Nanobody design against a bacterial acylphosphatase

The target is a bacterial acylphosphatase, a small enzyme that hydrolyses acyl phosphates. The binder, a nanobody, sits against a site formed mainly by two helices and their adjoining loops.

Target sequence: MREPIRRRYFAKGSVQGVGYRIFALRAAEMLSVKGWVRNLPDGRTVEVVGEADNHTLRAFEGQLRVGPDGALVQILERVDPDEDELLSGFEIRP

Starting nanobody: DVQLQESGGGLVQAGGSLRLSCAASGSISRFVAMGWWRQAPGKEREFVARIIYGESTLLADSVKGRFTISIDSAENTLALQMNRLKPEDTAVYYCFAFSPRIYWGQGTQVTVSS

Computed backbone of the complex, before any changes:
């Protein structure tokens, strides 16, 4: 059994209003990633938290860099996650 | 266009084994992940197992230690080896592939008699 790790990302570019959050949700469901995704108020950033084993997160991160058709992901920045938050599934947040 | 076809389902006594196969049109190396979900009568579809190109496998807790997921690159197939089968494993088993588009097979019935 591999220990899960948690990563937090900011996807920046033309990533809002293009189906990015649903894309992330689908990828998380198929890969079994816990976490969440939300649009930031700046209109050009999507915040994503993922928790899974390292290999699974590498695959998930690969999807986040591509995004759906119509998205332009210019940067995918990794930042420190909130380690205290309990995650039970993957959801879209306000 | 991707087509997935499951085979290997059937009727087996509790404690027995079955091996499911999923053949894909085109190379399976193009997928991010492949795996299996199942649906028992009157229940929602539930995750069984998935594999990320020989790097990572994940099995549901209910099948861990009894089922094994693998890829046969030479045959271009995904396999699910199911051992020590229980009546609770009775379901239609669906192969999936993720690319990020999601492809589903038509399903294969597995019935485990007590």

Residues are numbered sequentially along each chain, without an antibody numbering scheme. All structures and binding effects here are computed rather than measured, and could be mistaken. The starting design is the current lead until something surpasses it.

Trial 1. F98R replaces a CDR3 phenylalanine that packs against target A27, M30, L31 and Q63. With this edit, the nanobody is predicted to bind much less strongly. No reliable pose emerges, probably because a charged side chain suits this largely nonpolar patch poorly.

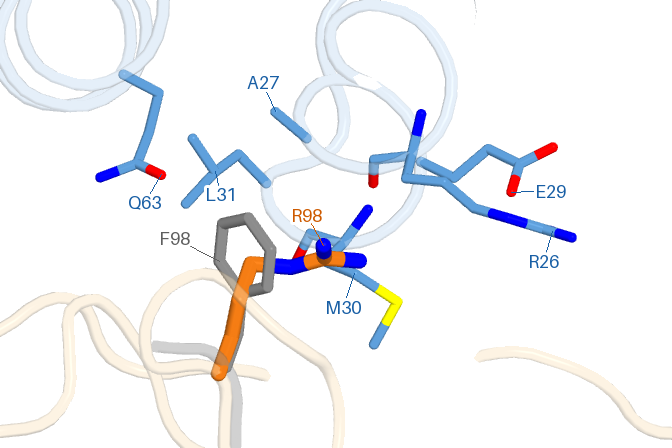
F98R, overlaid on the earlier pose near target A27, M30, L31 and Q63, with the old side chain gray, the new one orange and target residues blue. Here and below, any dashes link polar atoms that lie close in one sampled model; the text counts only contacts that most of the models share.

Trial 2. F96L changes another CDR3 phenylalanine, which rests on target M30. The replacement loosens the predicted grip, and the binding mode becomes uncertain. Leucine is also hydrophobic, but may lack the flat face that fits against methionine.

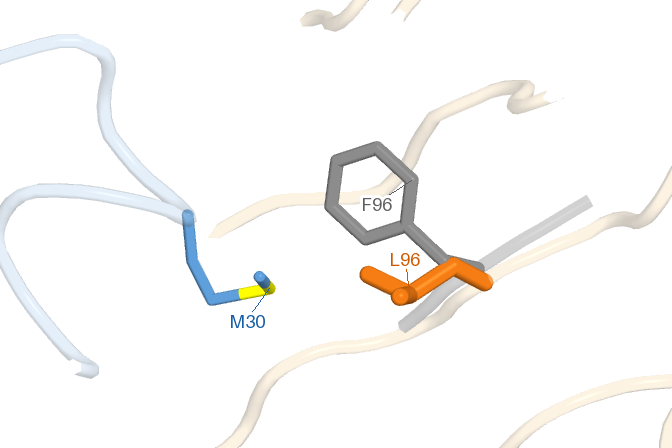
F96L beside target M30.

Trial 3. S56H replaces a CDR2 serine that hydrogen-bonds to target D53. The mutant should bind more avidly, and it becomes the current lead. The histidine packs against target H55, and that ring contact seems to be worth more than the lost bond.

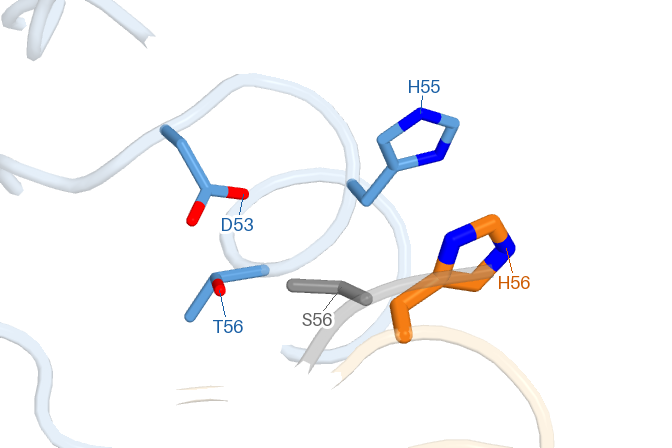
S56H with target D53, H55 and T56.

Trial 4. I102Y changes a CDR3 isoleucine lying against target R26 and M30. Binding is predicted to be far weaker than for the current lead. The model finds no convincing pose, which suggests that tyrosine is too bulky here.

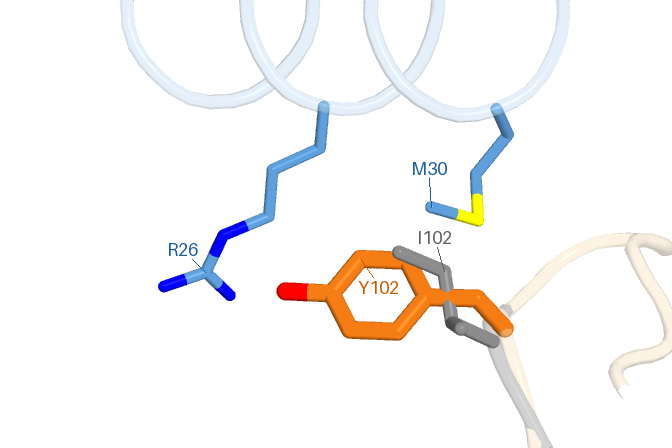
I102Y, overlaid on the earlier pose, with target R26 and M30.

Trial 5. V32R and I52K come together. Binder V32, in CDR1, grazes target L31, A59 and Q63, while I52, in CDR2, packs on target L31, T56 and A59. The pair greatly loosens the modelled grip, leaving no dependable pose. Two positive charges beside a mostly nonpolar surface are a plausible cause, though either might suffice.

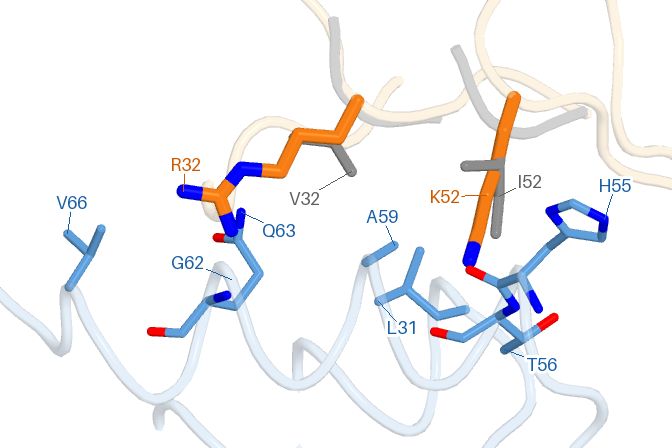
V32R and I52K, overlaid on the earlier pose, near target L31, T56, A59 and Q63.

Trial 6. I102P puts proline in place of the isoleucine that touches target R26 and M30. This mutant should bind much less avidly. Proline keeps the R26 contact but loses M30, and its constrained backbone may also distort the end of CDR3.

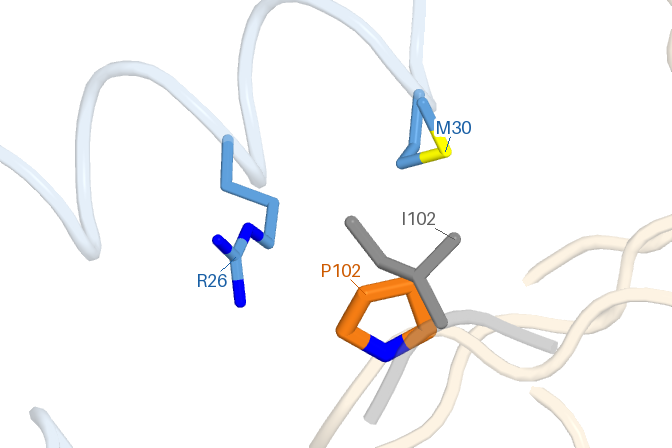
I102P with target R26 and M30.

Trial 7. R50A and H56R alter two CDR2 residues: R50 hydrogen-bonds to target T56, and H56 packs on target H55. So edited, the nanobody is expected to bind far less strongly, and its placement is uncertain. Alanine cannot make the arginine's bond, and the histidine ring is gone too, so the blame cannot be apportioned.

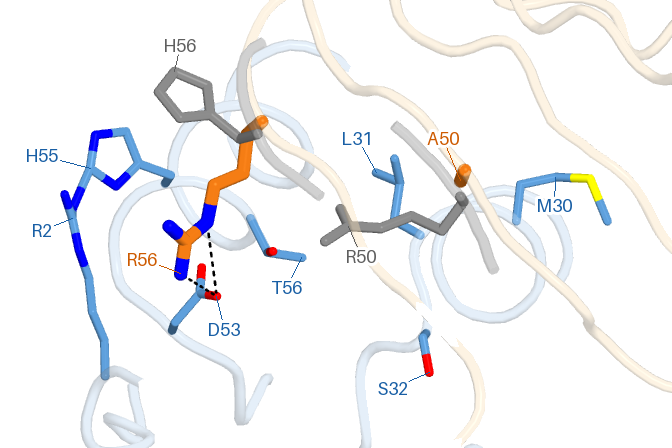
R50A and H56R near target L31, H55 and T56.

Trial 8. P100A replaces the CDR3 proline that packs on target F23. The predicted grip is about unchanged, and the current lead stays. Alanine gives up F23, but its backbone hydrogen-bonds to target Q63. Elsewhere, framework W37 gains target M30 and binder I52 loses target A59. The gains and losses appear to cancel.

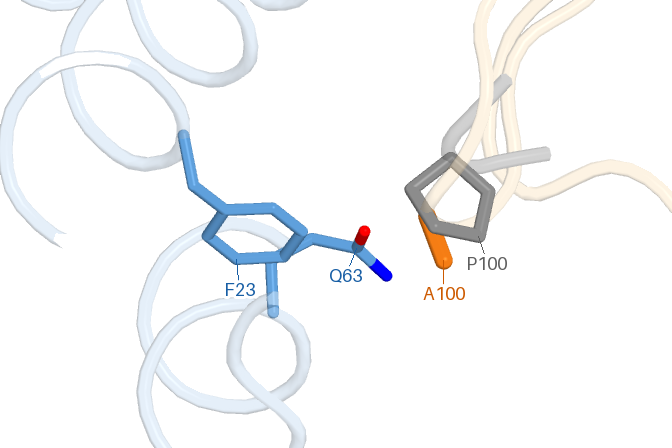
P100A with target F23 and Q63.

Trial 9. L58I and F98Y are made together. Binder L58, in CDR2, only brushes target S32, whereas F98 packs on target A27, M30, L31 and Q63. The mutant should bind less avidly. I58 skims target D53 and T56, and Y98 hydrogen-bonds to Q63 but leaves L31. Binder R50 trades target T56 for S32 and the M30 backbone, amid other shifts. New hydrogen bonds apparently fail to repay the disturbed packing, though neither replacement is tested alone.

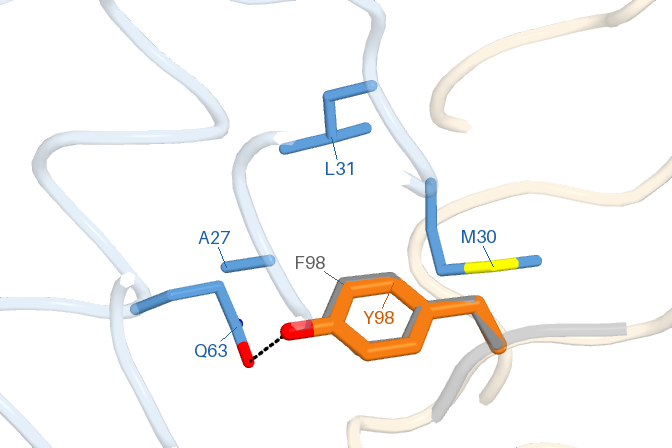
F98Y with target A27, M30, L31 and Q63.

Trial 10. T57I changes a CDR2 threonine with no persistent target contact. The nanobody is predicted to bind about as strongly as before, and the replacement is not kept. Isoleucine makes no lasting contact either, which probably explains the indifference.

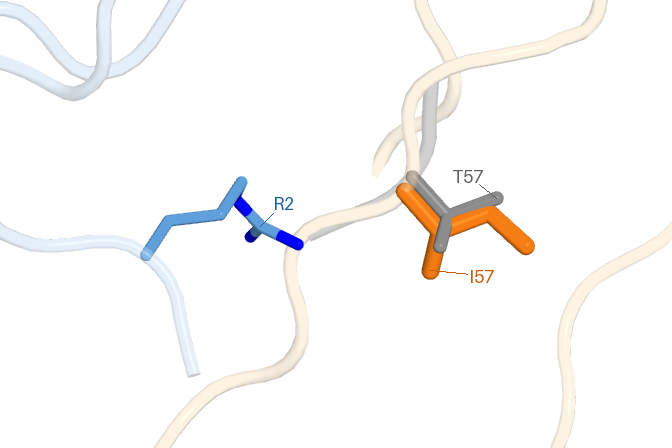
T57I with target R2.

Trial 11. F96L again replaces the ring on target M30, now with binder H56 present. It sharply loosens the predicted grip, with no trustworthy pose. The histidine in CDR2 evidently cannot make up for losing this phenylalanine.

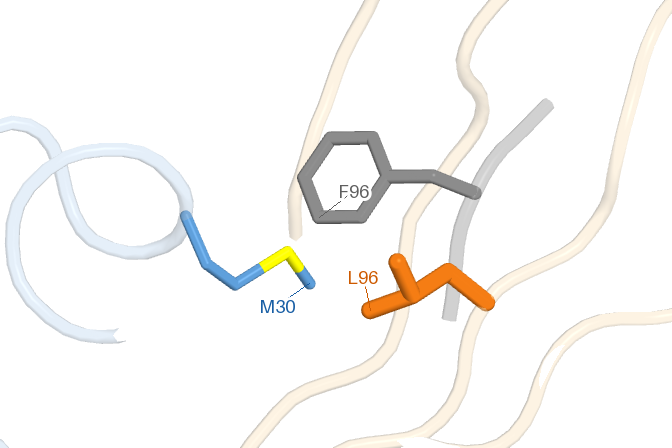
F96L and target M30.

Trial 12. F96W offers target M30 a larger ring in place of the same phenylalanine. The mutant should bind far less avidly, and it too lacks a reliable pose. Taken with leucine, this suggests that the position needs phenylalanine's particular size and shape.

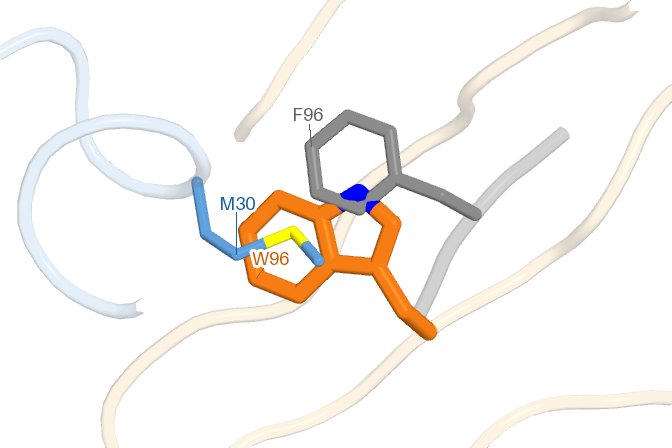
F96W beside target M30.

Trial 13. P100I and I102V change the CDR3 proline on target F23 and the isoleucine on target R26 and M30. With both, the nanobody is predicted to bind much more strongly, and this becomes the current lead. I100 packs on target F23 and V66, and its backbone hydrogen-bonds to Q63. V102 holds M30 but releases R26. Binder R101 gains a salt bridge to target D69, and W37 reaches M30. Isoleucine seems to combine proline's packing with the backbone bond seen for alanine, but the credit belongs to the pair.

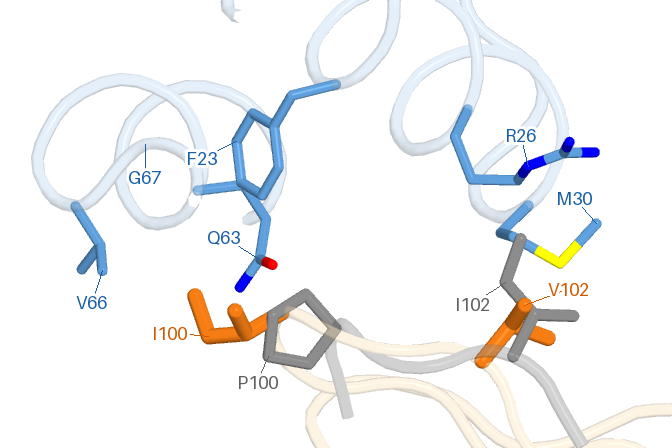
P100I and I102V with target F23, R26, M30, Q63 and V66.

Trial 14. V32Y and F98W enlarge two binder residues: the valine grazing target L31, A59 and Q63, and the phenylalanine on target A27, M30, L31 and Q63. They greatly loosen the computed grip, and no clear pose remains. Both face the same patch, so crowding by either or both is likely.

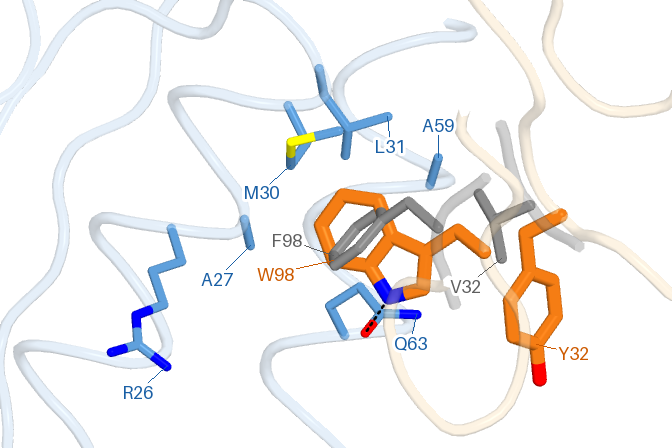
V32Y and F98W near target A27, M30, L31, A59 and Q63.

Trial 15. I100S replaces the isoleucine that packs on target F23 and V66 and bonds through its backbone to Q63. The mutant should bind less avidly. Serine still touches F23 but loses V66 and the backbone bond, while binder V102 picks up target R26. A small polar side chain probably covers this hydrophobic spot too poorly.

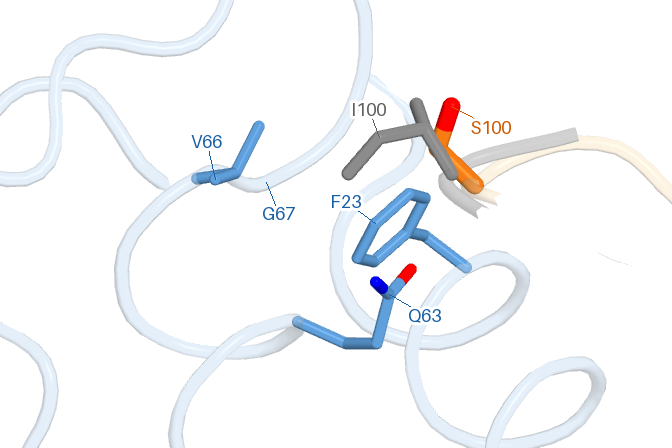
I100S with target F23, Q63 and V66.

Trial 16. S99N changes a CDR3 serine that only just reaches target Q63. The nanobody is expected to bind more strongly, and it becomes the current lead. Asparagine hydrogen-bonds to Q63, presumably because its longer side chain brings an amide within range.

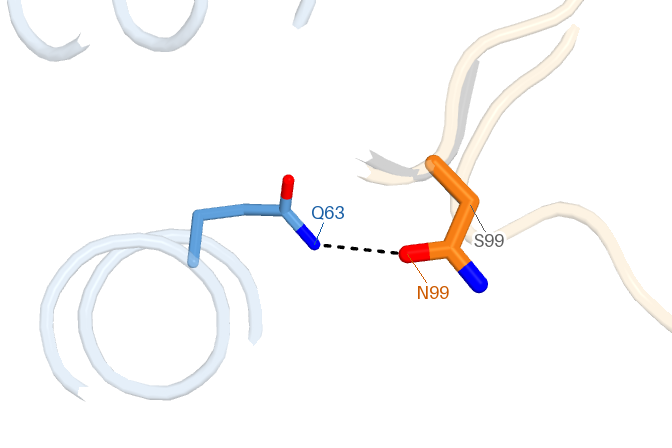
S99N with target Q63.

Trial 17. R50K replaces the arginine that hydrogen-bonds to target T56 and the L31 backbone. The predicted grip loosens greatly. Lysine bonds instead to target S32 and the M30 backbone. Binder H56 trades its bond to target H55 for D53, W37 loses target M30, and I52 loses target A59. Charge alone seems insufficient, and arginine's branched tip may hold CDR2 in register.

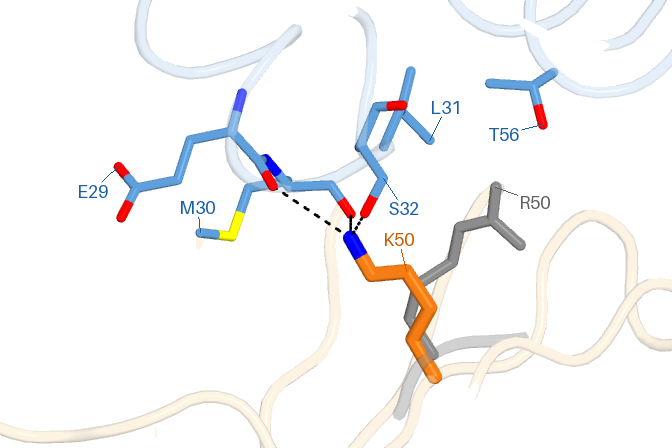
R50K with target M30, L31, S32 and T56.

Trial 18. H56S and I100G replace the histidine, which now both packs on and hydrogen-bonds to target H55, and the isoleucine on target F23 and V66. The mutant should bind far less avidly. Binder S56 merely brushes target D53, H55 and T56. G100 keeps the backbone bond to target Q63 but packs on nothing, and W37 picks up target E29. Both losses of packing probably matter, since smaller residues have already fared worse at each position.

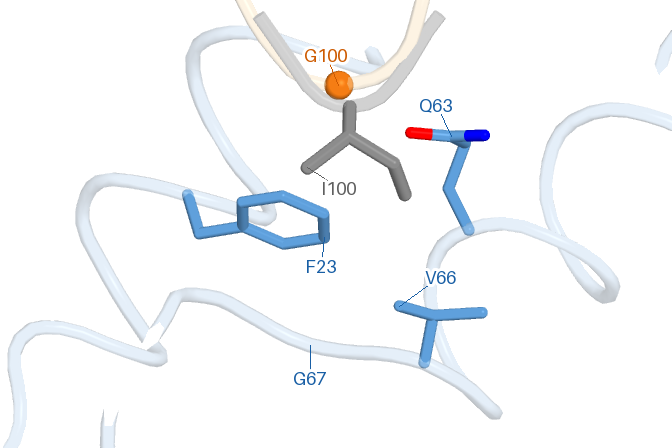
I100G with target F23, Q63 and V66.

The best design overall is that of trial 16. It carries S56H, S99N, P100I and I102V, has a confidently modelled interface, and is predicted to bind much more strongly than the starting nanobody.

Final nanobody: DVQLQESGGGLVQAGGSLRLSCAASGSISRFVAMGWWRQAPGKEREFVARIIYGEHTLLADSVKGRFTISIDSAENTLALQMNRLKPEDTAVYYCFAFNIRVYWGQGTQVTVSS

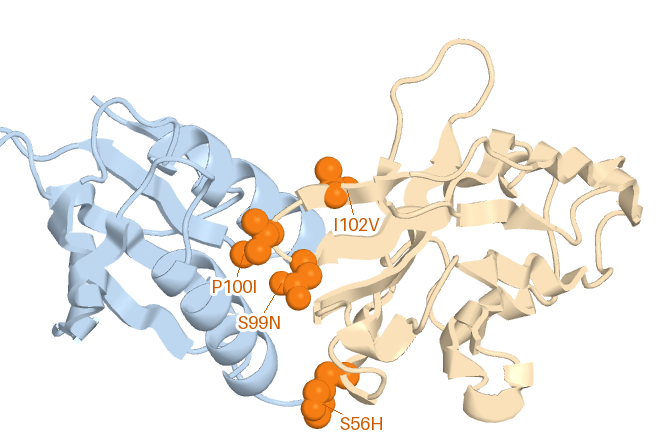
The final complex, with the target pale blue, the binder pale orange and the side chains that differ from the start as orange spheres.

The predictions favor a closely fitted hydrophobic centre around target M30 and L31. Binder F96 and F98 supply it, supported by W37, W104, I52 and a compact branched residue at 102. On the CDR2 side, they favor arginine at 50, bonding to target T56 and the L31 backbone, and histidine at 56 against target H55. In CDR3, they favor asparagine at 99 for target Q63 and isoleucine at 100 for target F23 and V66, with R101 placed to pair with target D69.

They argue against charge or extra bulk in the hydrophobic centre, tyrosine or proline at binder position 102, and small residues in place of I100. Even conservative replacements, such as R50K and F96L, are costly in these models, and added hydrogen bonds appear to help most when the existing packing survives.